# Fitting a nanobody to the sheet of a MoaD family protein

How does a binder grip a surface where oily side chains lie beside small polar groups and exposed backbone? Covering the oily parts helps, but burying a polar group without a hydrogen-bond partner costs energy. That was the problem posed by a MoaD family protein from Thermococcus sp. LS2.

Target sequence: MKTVHLMYAGKVSEITGKLKEDIKIDDECTVYDLLKKLTMRYTPGFKKEVFDPEKAETMPDVIILINGSIVRDFNKKLNDGDFVSILQAVSGG

Starting nanobody: QVQLQESGGGLVQPGGSLRLSCAASGSISGIIMLGWYRQPPGKQREWVATITIDDDIFYADSVKGRFAISRDNAKNTVYLQMNDLKPEDTAVYYCNAVKGPDVSWGQGTQVTVSS

Backbone model:
Amino acid sequence: MKTVHLMYAGKVSEITGKLKEDIKIDDECTVYDLLKKLTMRYTPGFKKEVFDPEKAETMPDVIILINGSIVRDFNKKLNDGDFVSILQAVSGG
Amino acid sequence: QVQLQESGGGLVQPGGSLRLSCAASGSISGIIMLGWYRQPPGKQREWVATITIDDDIFYADSVKGRFAISRDNAKNTVYLQMNDLKPEDTAVYYCNAVKGPDVSWGQGTQVTVSS
């Protein structure tokens, strides 16, 4: 059993109603598995605005960070203590 | 163990500019993200901008094109340059630092945009 630390920004924090939370995950949980769990927990807004588990895709303005680094491969396994940020953001440009 | 001190807030007219500073001290090795949040009167704290250890920069939609986050690693300081300020930008502005599982916050600095 692992614990990950989540931080939400932009419209994601409005959908969850939280700036942060800690979530317990199993040892084999991937980024996809975490996002799917959040989609089910924060229905229906998370699916509509953040992540579609059927397509395995985030919305274009959503950025996933693990420990400050952008993650594009959702098959990456999560480690105990990982800090996961889910931002609805407009990149500077 | 990260200590954060904001400065640079004040009263400004609409269309004006302010530059906020946030000095980090203490156990600052291992910070992965620095950011700015704000709390408007009577509202929840909302995200403004983030700069990562990889120097990736992200902004909330409401401030894009008007605000710029930057940092000076030699001074352990993050900045928020705020241009074209509007009354809705009135808030207490907080910086934060993420180090491992921990999020540290400063005490906040007041920005008031009023004619």

Numbering is sequential along each chain, not an antibody scheme. Nothing was measured in a lab: every structure was computed, and every outcome reflects a prediction of the interface.

In the starting model, the nanobody's CDR2 loop set Phe58 against the target's Ile63, Leu65, Ile70, Leu87 and Ala89. CDR1 and CDR3 met the target's Phe83, while framework residues covered its Met7, Ala9 and Leu19. A script chose the swaps, each time editing the working design, the best so far.

## Round 1

Swapping aspartate 56 to asparagine in CDR2 and glycine 100 to aspartate in CDR3 put the variant behind in the prediction. The nanobody docked differently: position 56 moved from near the target's Ile70 to near Leu19, and position 100 left the edge of Phe83 for Ala89. With everything rearranged, neither swap could be singled out, and both were dropped.

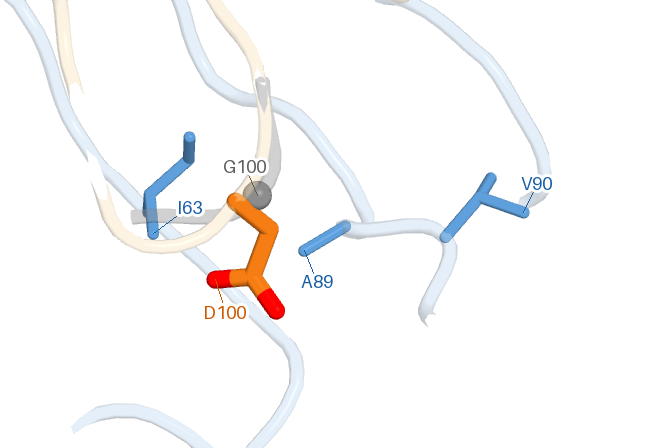
Glycine 100 to aspartate, with the old binder laid onto the new pose near target Ile63, Ala89 and Val90 (old side chain gray, new orange, target blue). Dashes in these pictures mark polar contacts in a single prediction; the text follows the consensus of the predictions, so the two can differ.

## Round 2

Aspartate 54 to lysine in CDR2, with valine 98 to serine in CDR3, was expected to give a weaker binder and was discarded. Lys54 still hydrogen-bonded to the target's Ser69, and Ser98 still met its Phe83. The contacts offered no explanation, though a small hydroxyl may suit an aromatic ring less well than valine does.

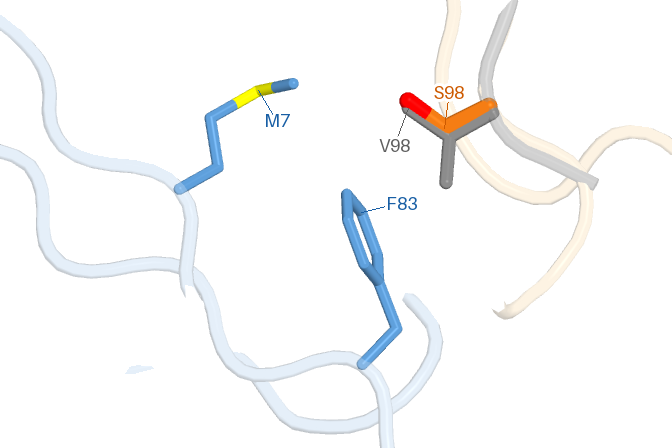
Valine 98 to serine, with target Met7 and Phe83.

## Round 3

Methionine 33 to glutamate in CDR1 and threonine 52 to asparagine in CDR2 came out ahead in the prediction, becoming the working design. Methionine had rested on the target's Gly68 and Phe83. Glutamate lay along Leu65 and hydrogen-bonded to Ser85, plausibly satisfying a hydroxyl among oily neighbors.

Asn52 bonded to the backbone of the target's Gly68, which threonine had only grazed. The pair gained even though the binder's Asp54 lost its bond to target Ser69.

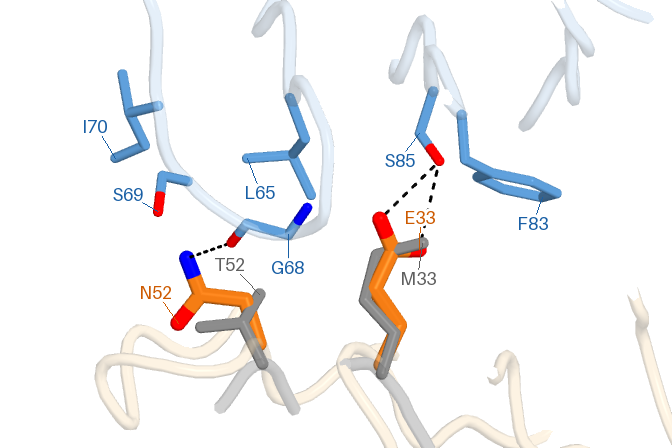
Methionine 33 to glutamate and threonine 52 to asparagine, with target Leu65, Gly68 and Ser85.

## Round 4

Next came asparagine 52 to threonine and glycine 100 to histidine, a pair that was expected to bind more strongly and was kept. Threonine traded the backbone bond for packing on the target's Gly68, and the binder's Asp54 regained its bond to target Ser69. His100 put a ring against the target's Gly81 and Phe83, where glycine had no side chain to offer. Since position 52 was back where it began, the lasting changes were Glu33 and His100.

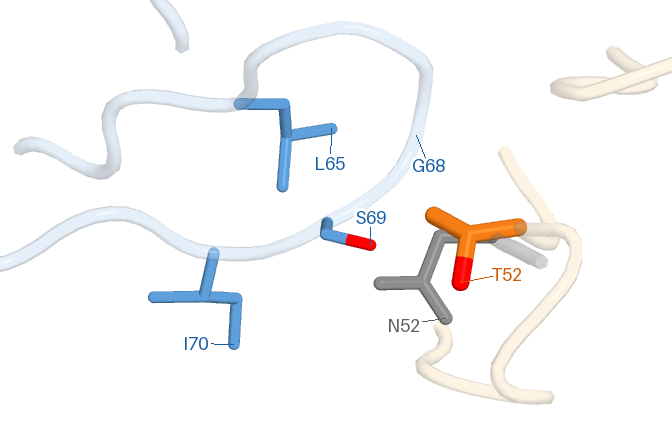
Asparagine 52 to threonine, with target Leu65, Gly68, Ser69 and Ile70.

## Round 5

Two CDR2 swaps, isoleucine 53 to methionine and isoleucine 57 to valine, fell behind in the prediction and were dropped. Val57 preserved both the backbone bond and the packing with the target's Gly92. Met53, however, lost isoleucine's hold on target Gly68, and the binder's Asp54 let go of target Ser69, making position 53 the likelier cause.

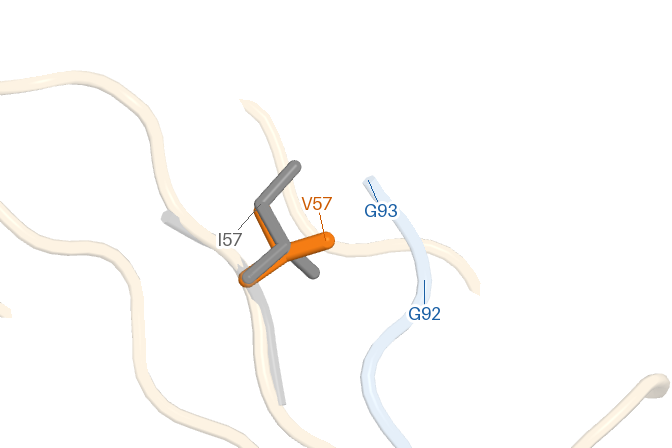
Isoleucine 57 to valine, with target Gly92 and Gly93.

## Round 6

Isoleucine 32 to phenylalanine in CDR1, with isoleucine 53 to arginine, yielded a stronger predicted binder and a new working design. Phe32 met the same target residues as isoleucine had, Asn67 and Phe83, presumably with a broader surface. Arg53 exchanged packing on the target's Gly68 for a hydrogen bond to the Asn67 backbone, a natural role for a long donor beside a loop. Either swap could have supplied the gain.

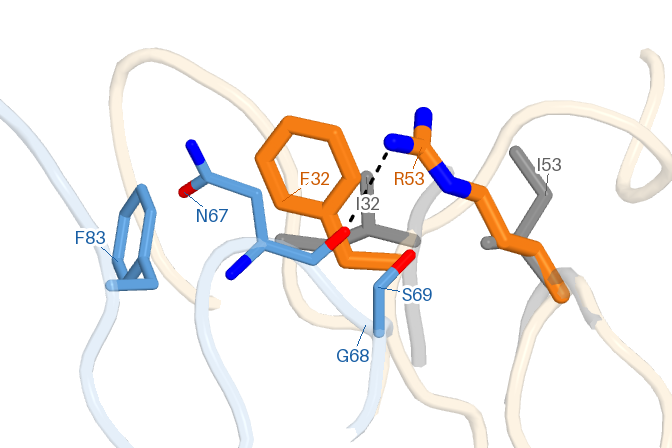
Isoleucine 32 to phenylalanine and isoleucine 53 to arginine, with target Asn67, Gly68 and Phe83.

## Round 7

Aspartate 54 to tyrosine and aspartate 56 to methionine left the variant far behind in the prediction. The aspartates had bonded to the target's Ser69 and leaned on its Ile70, respectively. With both replaced by bulkier, neutral residues, the model could not place the nanobody reliably. The working design stood.

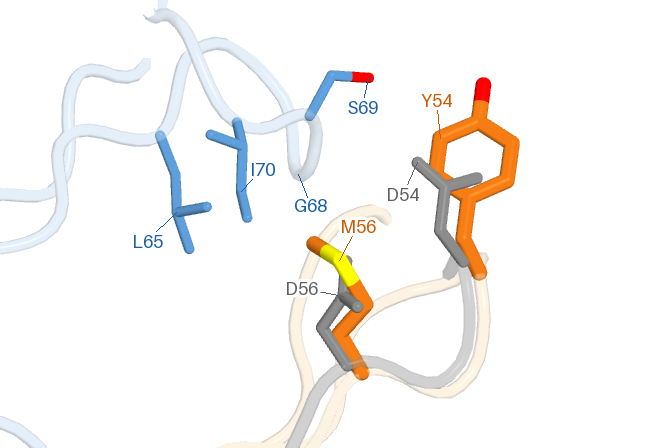
Aspartate 54 to tyrosine and aspartate 56 to methionine, with target Ser69 and Ile70.

## Round 8

Pairing threonine 52 to serine with aspartate 54 to tyrosine was expected to weaken binding, so neither stayed. Serine, a methyl group shorter, lost threonine's contact with the target's Leu65. Tyrosine lay against the target's Gly68 and Ser69 without aspartate's hydrogen bond. Tyr54 could therefore be accommodated, but its packing apparently did not repay those losses.

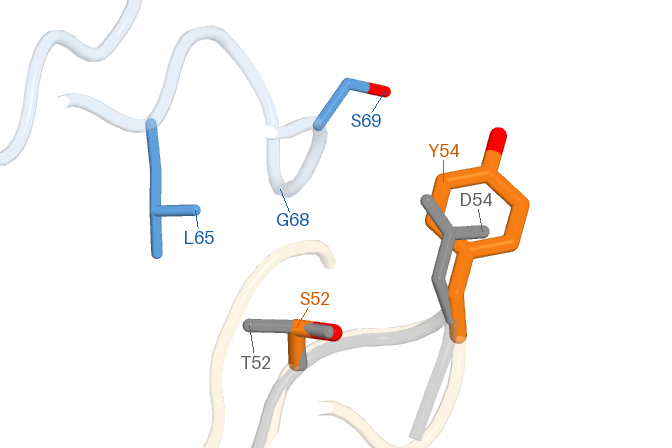
Threonine 52 to serine and aspartate 54 to tyrosine, with target Leu65, Gly68 and Ser69.

## Round 9

Phenylalanine 32 to isoleucine, with tyrosine 59 to tryptophan in CDR2, was expected to make a much weaker binder and was rejected. Trp59 kept the backbone bond to the target's Val90 and spread over Val90, Ser91 and Gly92. But Ile32 no longer reached target Phe83, the binder's Glu33 and Thr52 slipped off target Leu65, and its Trp47 left target Leu87. Extra contact at the tail seemingly could not offset a looser center.

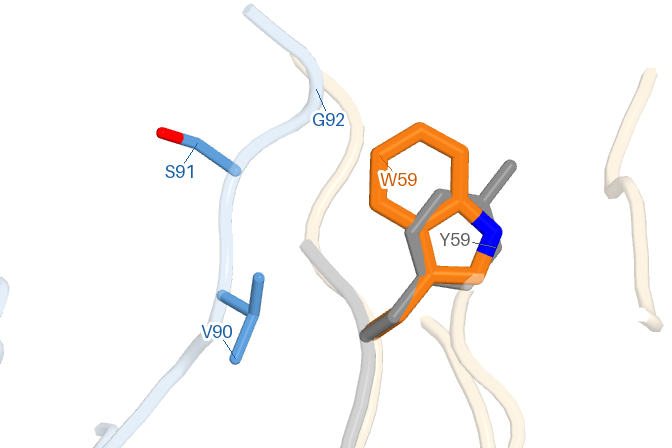
Tyrosine 59 to tryptophan, with target Val90, Ser91 and Gly92.

## Round 10

The prediction put phenylalanine 32 to valine, combined with aspartate 102 to glycine in CDR3, far behind. Position 102 hardly met the target before or after. Val32 held the target's Asn67 but lost Phe83, and again the binder's Glu33 left target Leu65 and its Trp47 left target Leu87. The repeated pattern suggested that position 32 helped seat the wider interface. Both swaps were dropped.

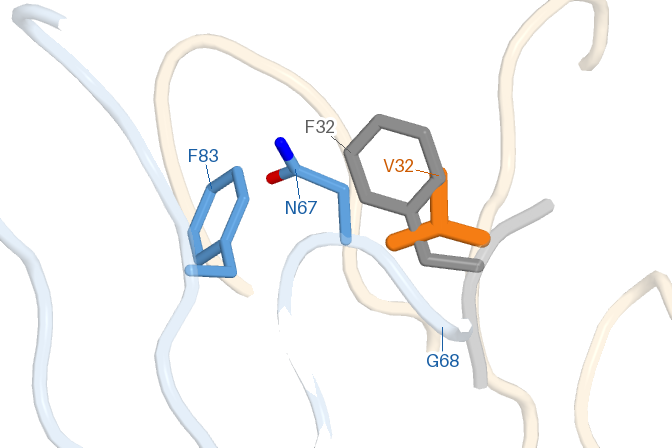
Phenylalanine 32 to valine, with target Asn67, Gly68 and Phe83.

## Round 11

Glutamate 33 to histidine and threonine 50 to valine in CDR2 gave a far weaker expected binder, which was set aside. Position 50 only brushed the target's Leu87 either way. His33 kept the bond to target Ser85 but lost Leu65, and the binder's Trp47, Phe58 and His100 each shed a contact. Glutamate's slim shape or its charge may have mattered beyond the bond itself.

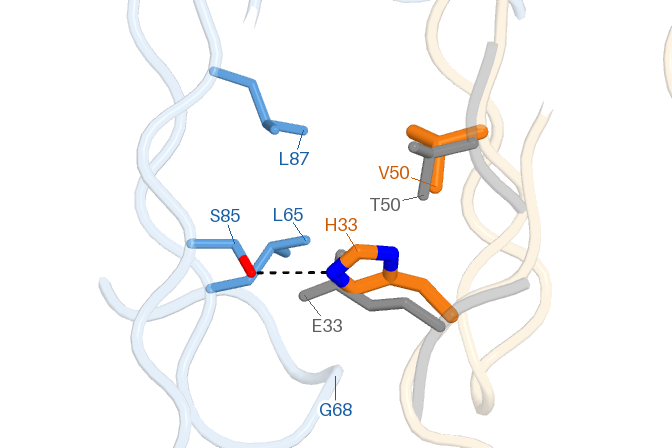
Glutamate 33 to histidine and threonine 50 to valine, with target Leu65, Ser85 and Leu87.

## Round 12

With threonine 50 to tyrosine and arginine 53 to serine, the design came out behind in the prediction and was not kept. Tyr50 reached the target's Leu87, but the binder's Trp47 lost that same contact, so the ring may merely have displaced a neighbor. Ser53, probably too short, lost arginine's bond to the backbone of target Asn67.

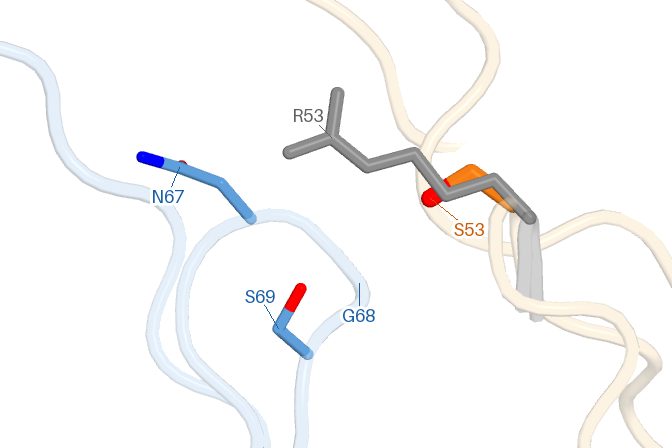
Arginine 53 to serine, with target Asn67, Gly68 and Ser69.

## Round 13

Phenylalanine 32 to asparagine plus aspartate 54 to serine was expected to bind far more weakly. The swaps removed the ring on the target's Phe83 and the carboxylate on its Ser69 together. No trustworthy docking emerged to separate their effects, and the working design remained.

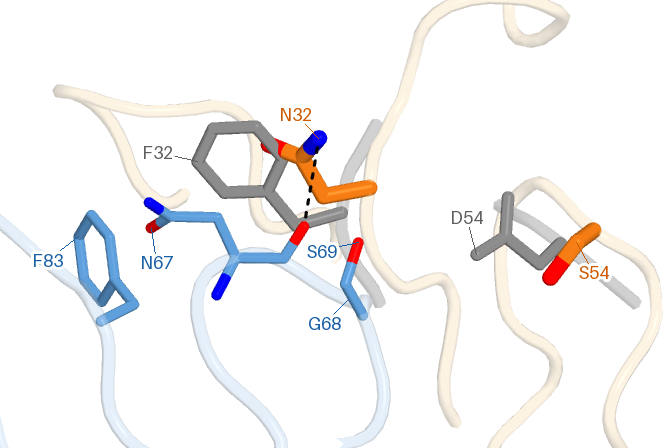
Phenylalanine 32 to asparagine and aspartate 54 to serine, with target Asn67, Ser69 and Phe83.

## Round 14

Phenylalanine 32 to leucine and aspartate 102 to glutamate came out roughly level in the prediction, so the working design was retained. Position 102 stayed peripheral. Leu32 spanned the target's Asn67 and Phe83 as phenylalanine had, suggesting that hydrophobic reach counted for more than aromaticity. The binder's Glu33 left target Leu65 here too, so that loss alone was not decisive, although a new bond from its His100 to the backbone of target Gly81 may have compensated.

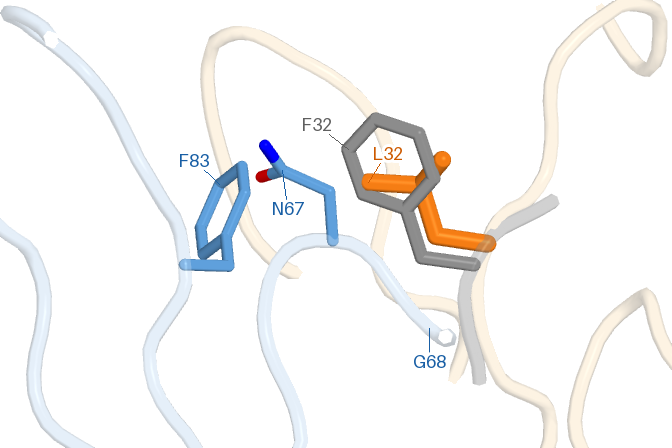
Phenylalanine 32 to leucine, with target Asn67, Gly68 and Phe83.

## Round 15

Phenylalanine 58 to methionine, with proline 101 to aspartate in CDR3, landed far behind in the prediction and was discarded. The nanobody reoriented. Met58 abandoned the hydrophobic patch around the target's Leu65 and Leu87 for His5, Met7 and Lys20, while position 101 drifted from the fringe of His5 and Phe83 toward Ile63. The ring had probably been an anchor, though losing proline's rigidity could also have contributed.

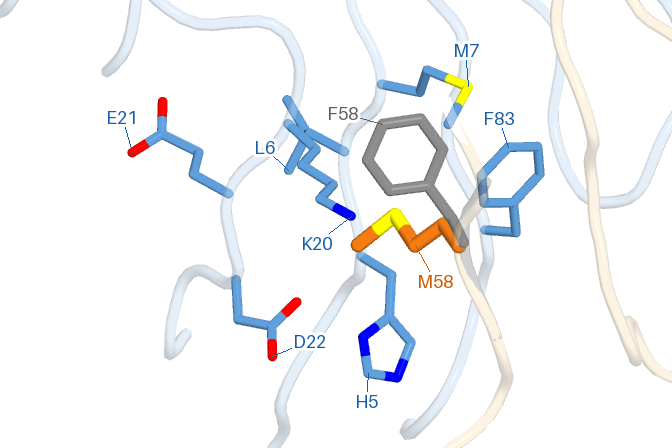
Phenylalanine 58 to methionine, with the old binder laid onto the new pose near target His5, Met7 and Lys20.

## Round 16

Glutamate 33 to aspartate, tyrosine 59 to lysine and asparagine 96 to glycine in CDR3 made a much weaker predicted binder, and none was adopted. No dependable complex was found. Aspartate may have been too short for the target's Ser85, but the other swaps confounded that reading: Tyr59 had lain along the target's tail, and Asn96 had skimmed its Met7.

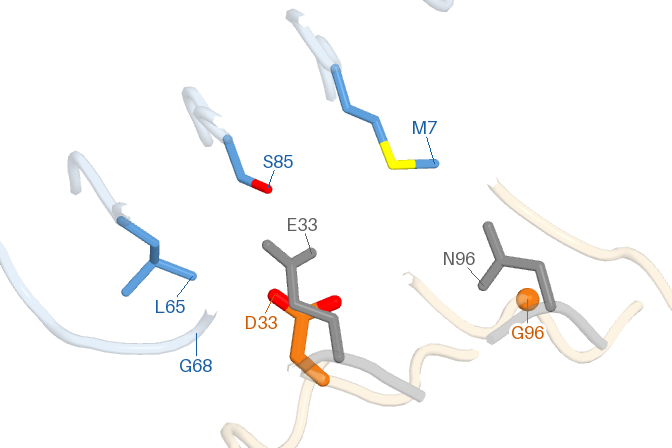
Glutamate 33 to aspartate and asparagine 96 to glycine, with target Met7, Leu65 and Ser85.

## Round 17

Arginine 53 to lysine, isoleucine 57 to valine and tyrosine 59 to arginine came out ahead in the prediction, and all were carried forward. Lys53 gave up the bond to the backbone of target Asn67, instead lying on Gly68 and bonding to Ser69. Val57 and Arg59 both lost contact with the target's Gly92, though Arg59 kept the backbone bond to Val90. Lysine's combination of packing and bonding was a plausible source of the gain, but it was not isolated.

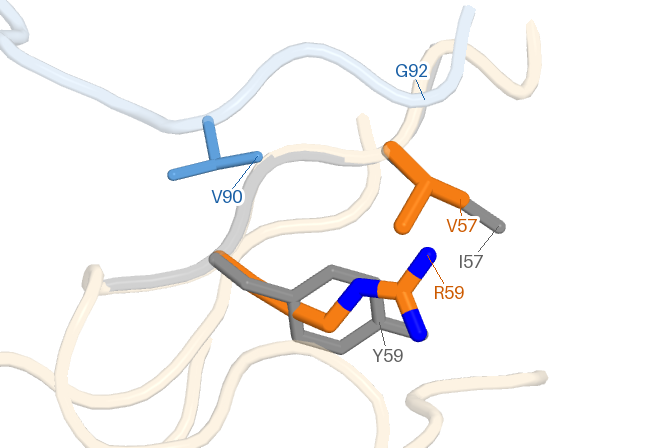
Isoleucine 57 to valine and tyrosine 59 to arginine, with target Val90 and Gly92.

## Round 18

Phenylalanine 32 to leucine with lysine 53 to isoleucine was expected to be a weaker binder and was dropped. Leu32 again held the target's Asn67 and Phe83. Ile53 still rested on target Gly68 but could not hydrogen-bond to Ser69. Because leucine had been tolerated in round 14, the missing amine was the likelier explanation.

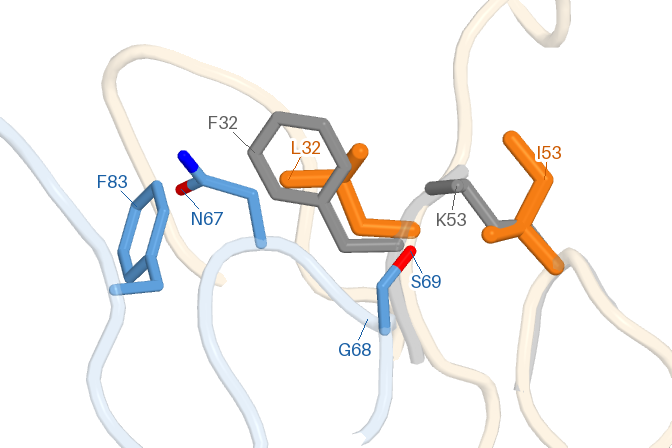
Phenylalanine 32 to leucine and lysine 53 to isoleucine, with target Asn67, Gly68, Ser69 and Phe83.

## What this target wants

The best design came from round 17. It carried Phe32, Glu33, Lys53, Val57, Arg59 and His100, had a confidently modelled interface, and finished far ahead of the start in the prediction.

Final nanobody: QVQLQESGGGLVQPGGSLRLSCAASGSISGIFELGWYRQPPGKQREWVATITKDDDVFRADSVKGRFAISRDNAKNTVYLQMNDLKPEDTAVYYCNAVKHPDVSWGQGTQVTVSS

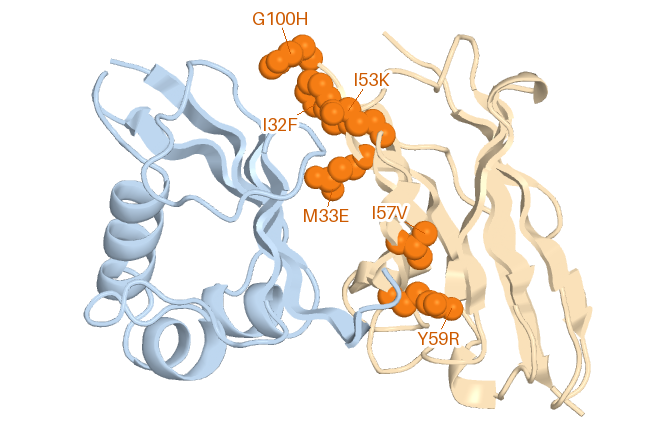
The final complex, with the target pale blue, the binder pale orange and side chains that differ from the start as orange spheres.

The predictions favor two hydrophobic anchors. One is the binder's Phe58, flanked by Trp47, on the target patch of Ile63, Leu65, Ile70, Leu87 and Ala89. The other surrounds the target's Phe83, with phenylalanine or perhaps leucine at binder position 32, joined by Val98, His100 and Val103.

They also favor well-placed polar partners: the binder's Glu33 for target Ser85, its Asp54 for target Ser69, and a long donor such as lysine at position 53 for the same target loop. Binder position 59 bonds to target Val90 through its backbone, which tyrosine and arginine both supported.

Since swaps always came in groups, the warnings are inferences. The predictions disfavor small or polar residues at binder position 32, replacing Glu33, Asp54 or Phe58, and adding bulk at 50 or 59 that gains contacts at the expense of the central packing.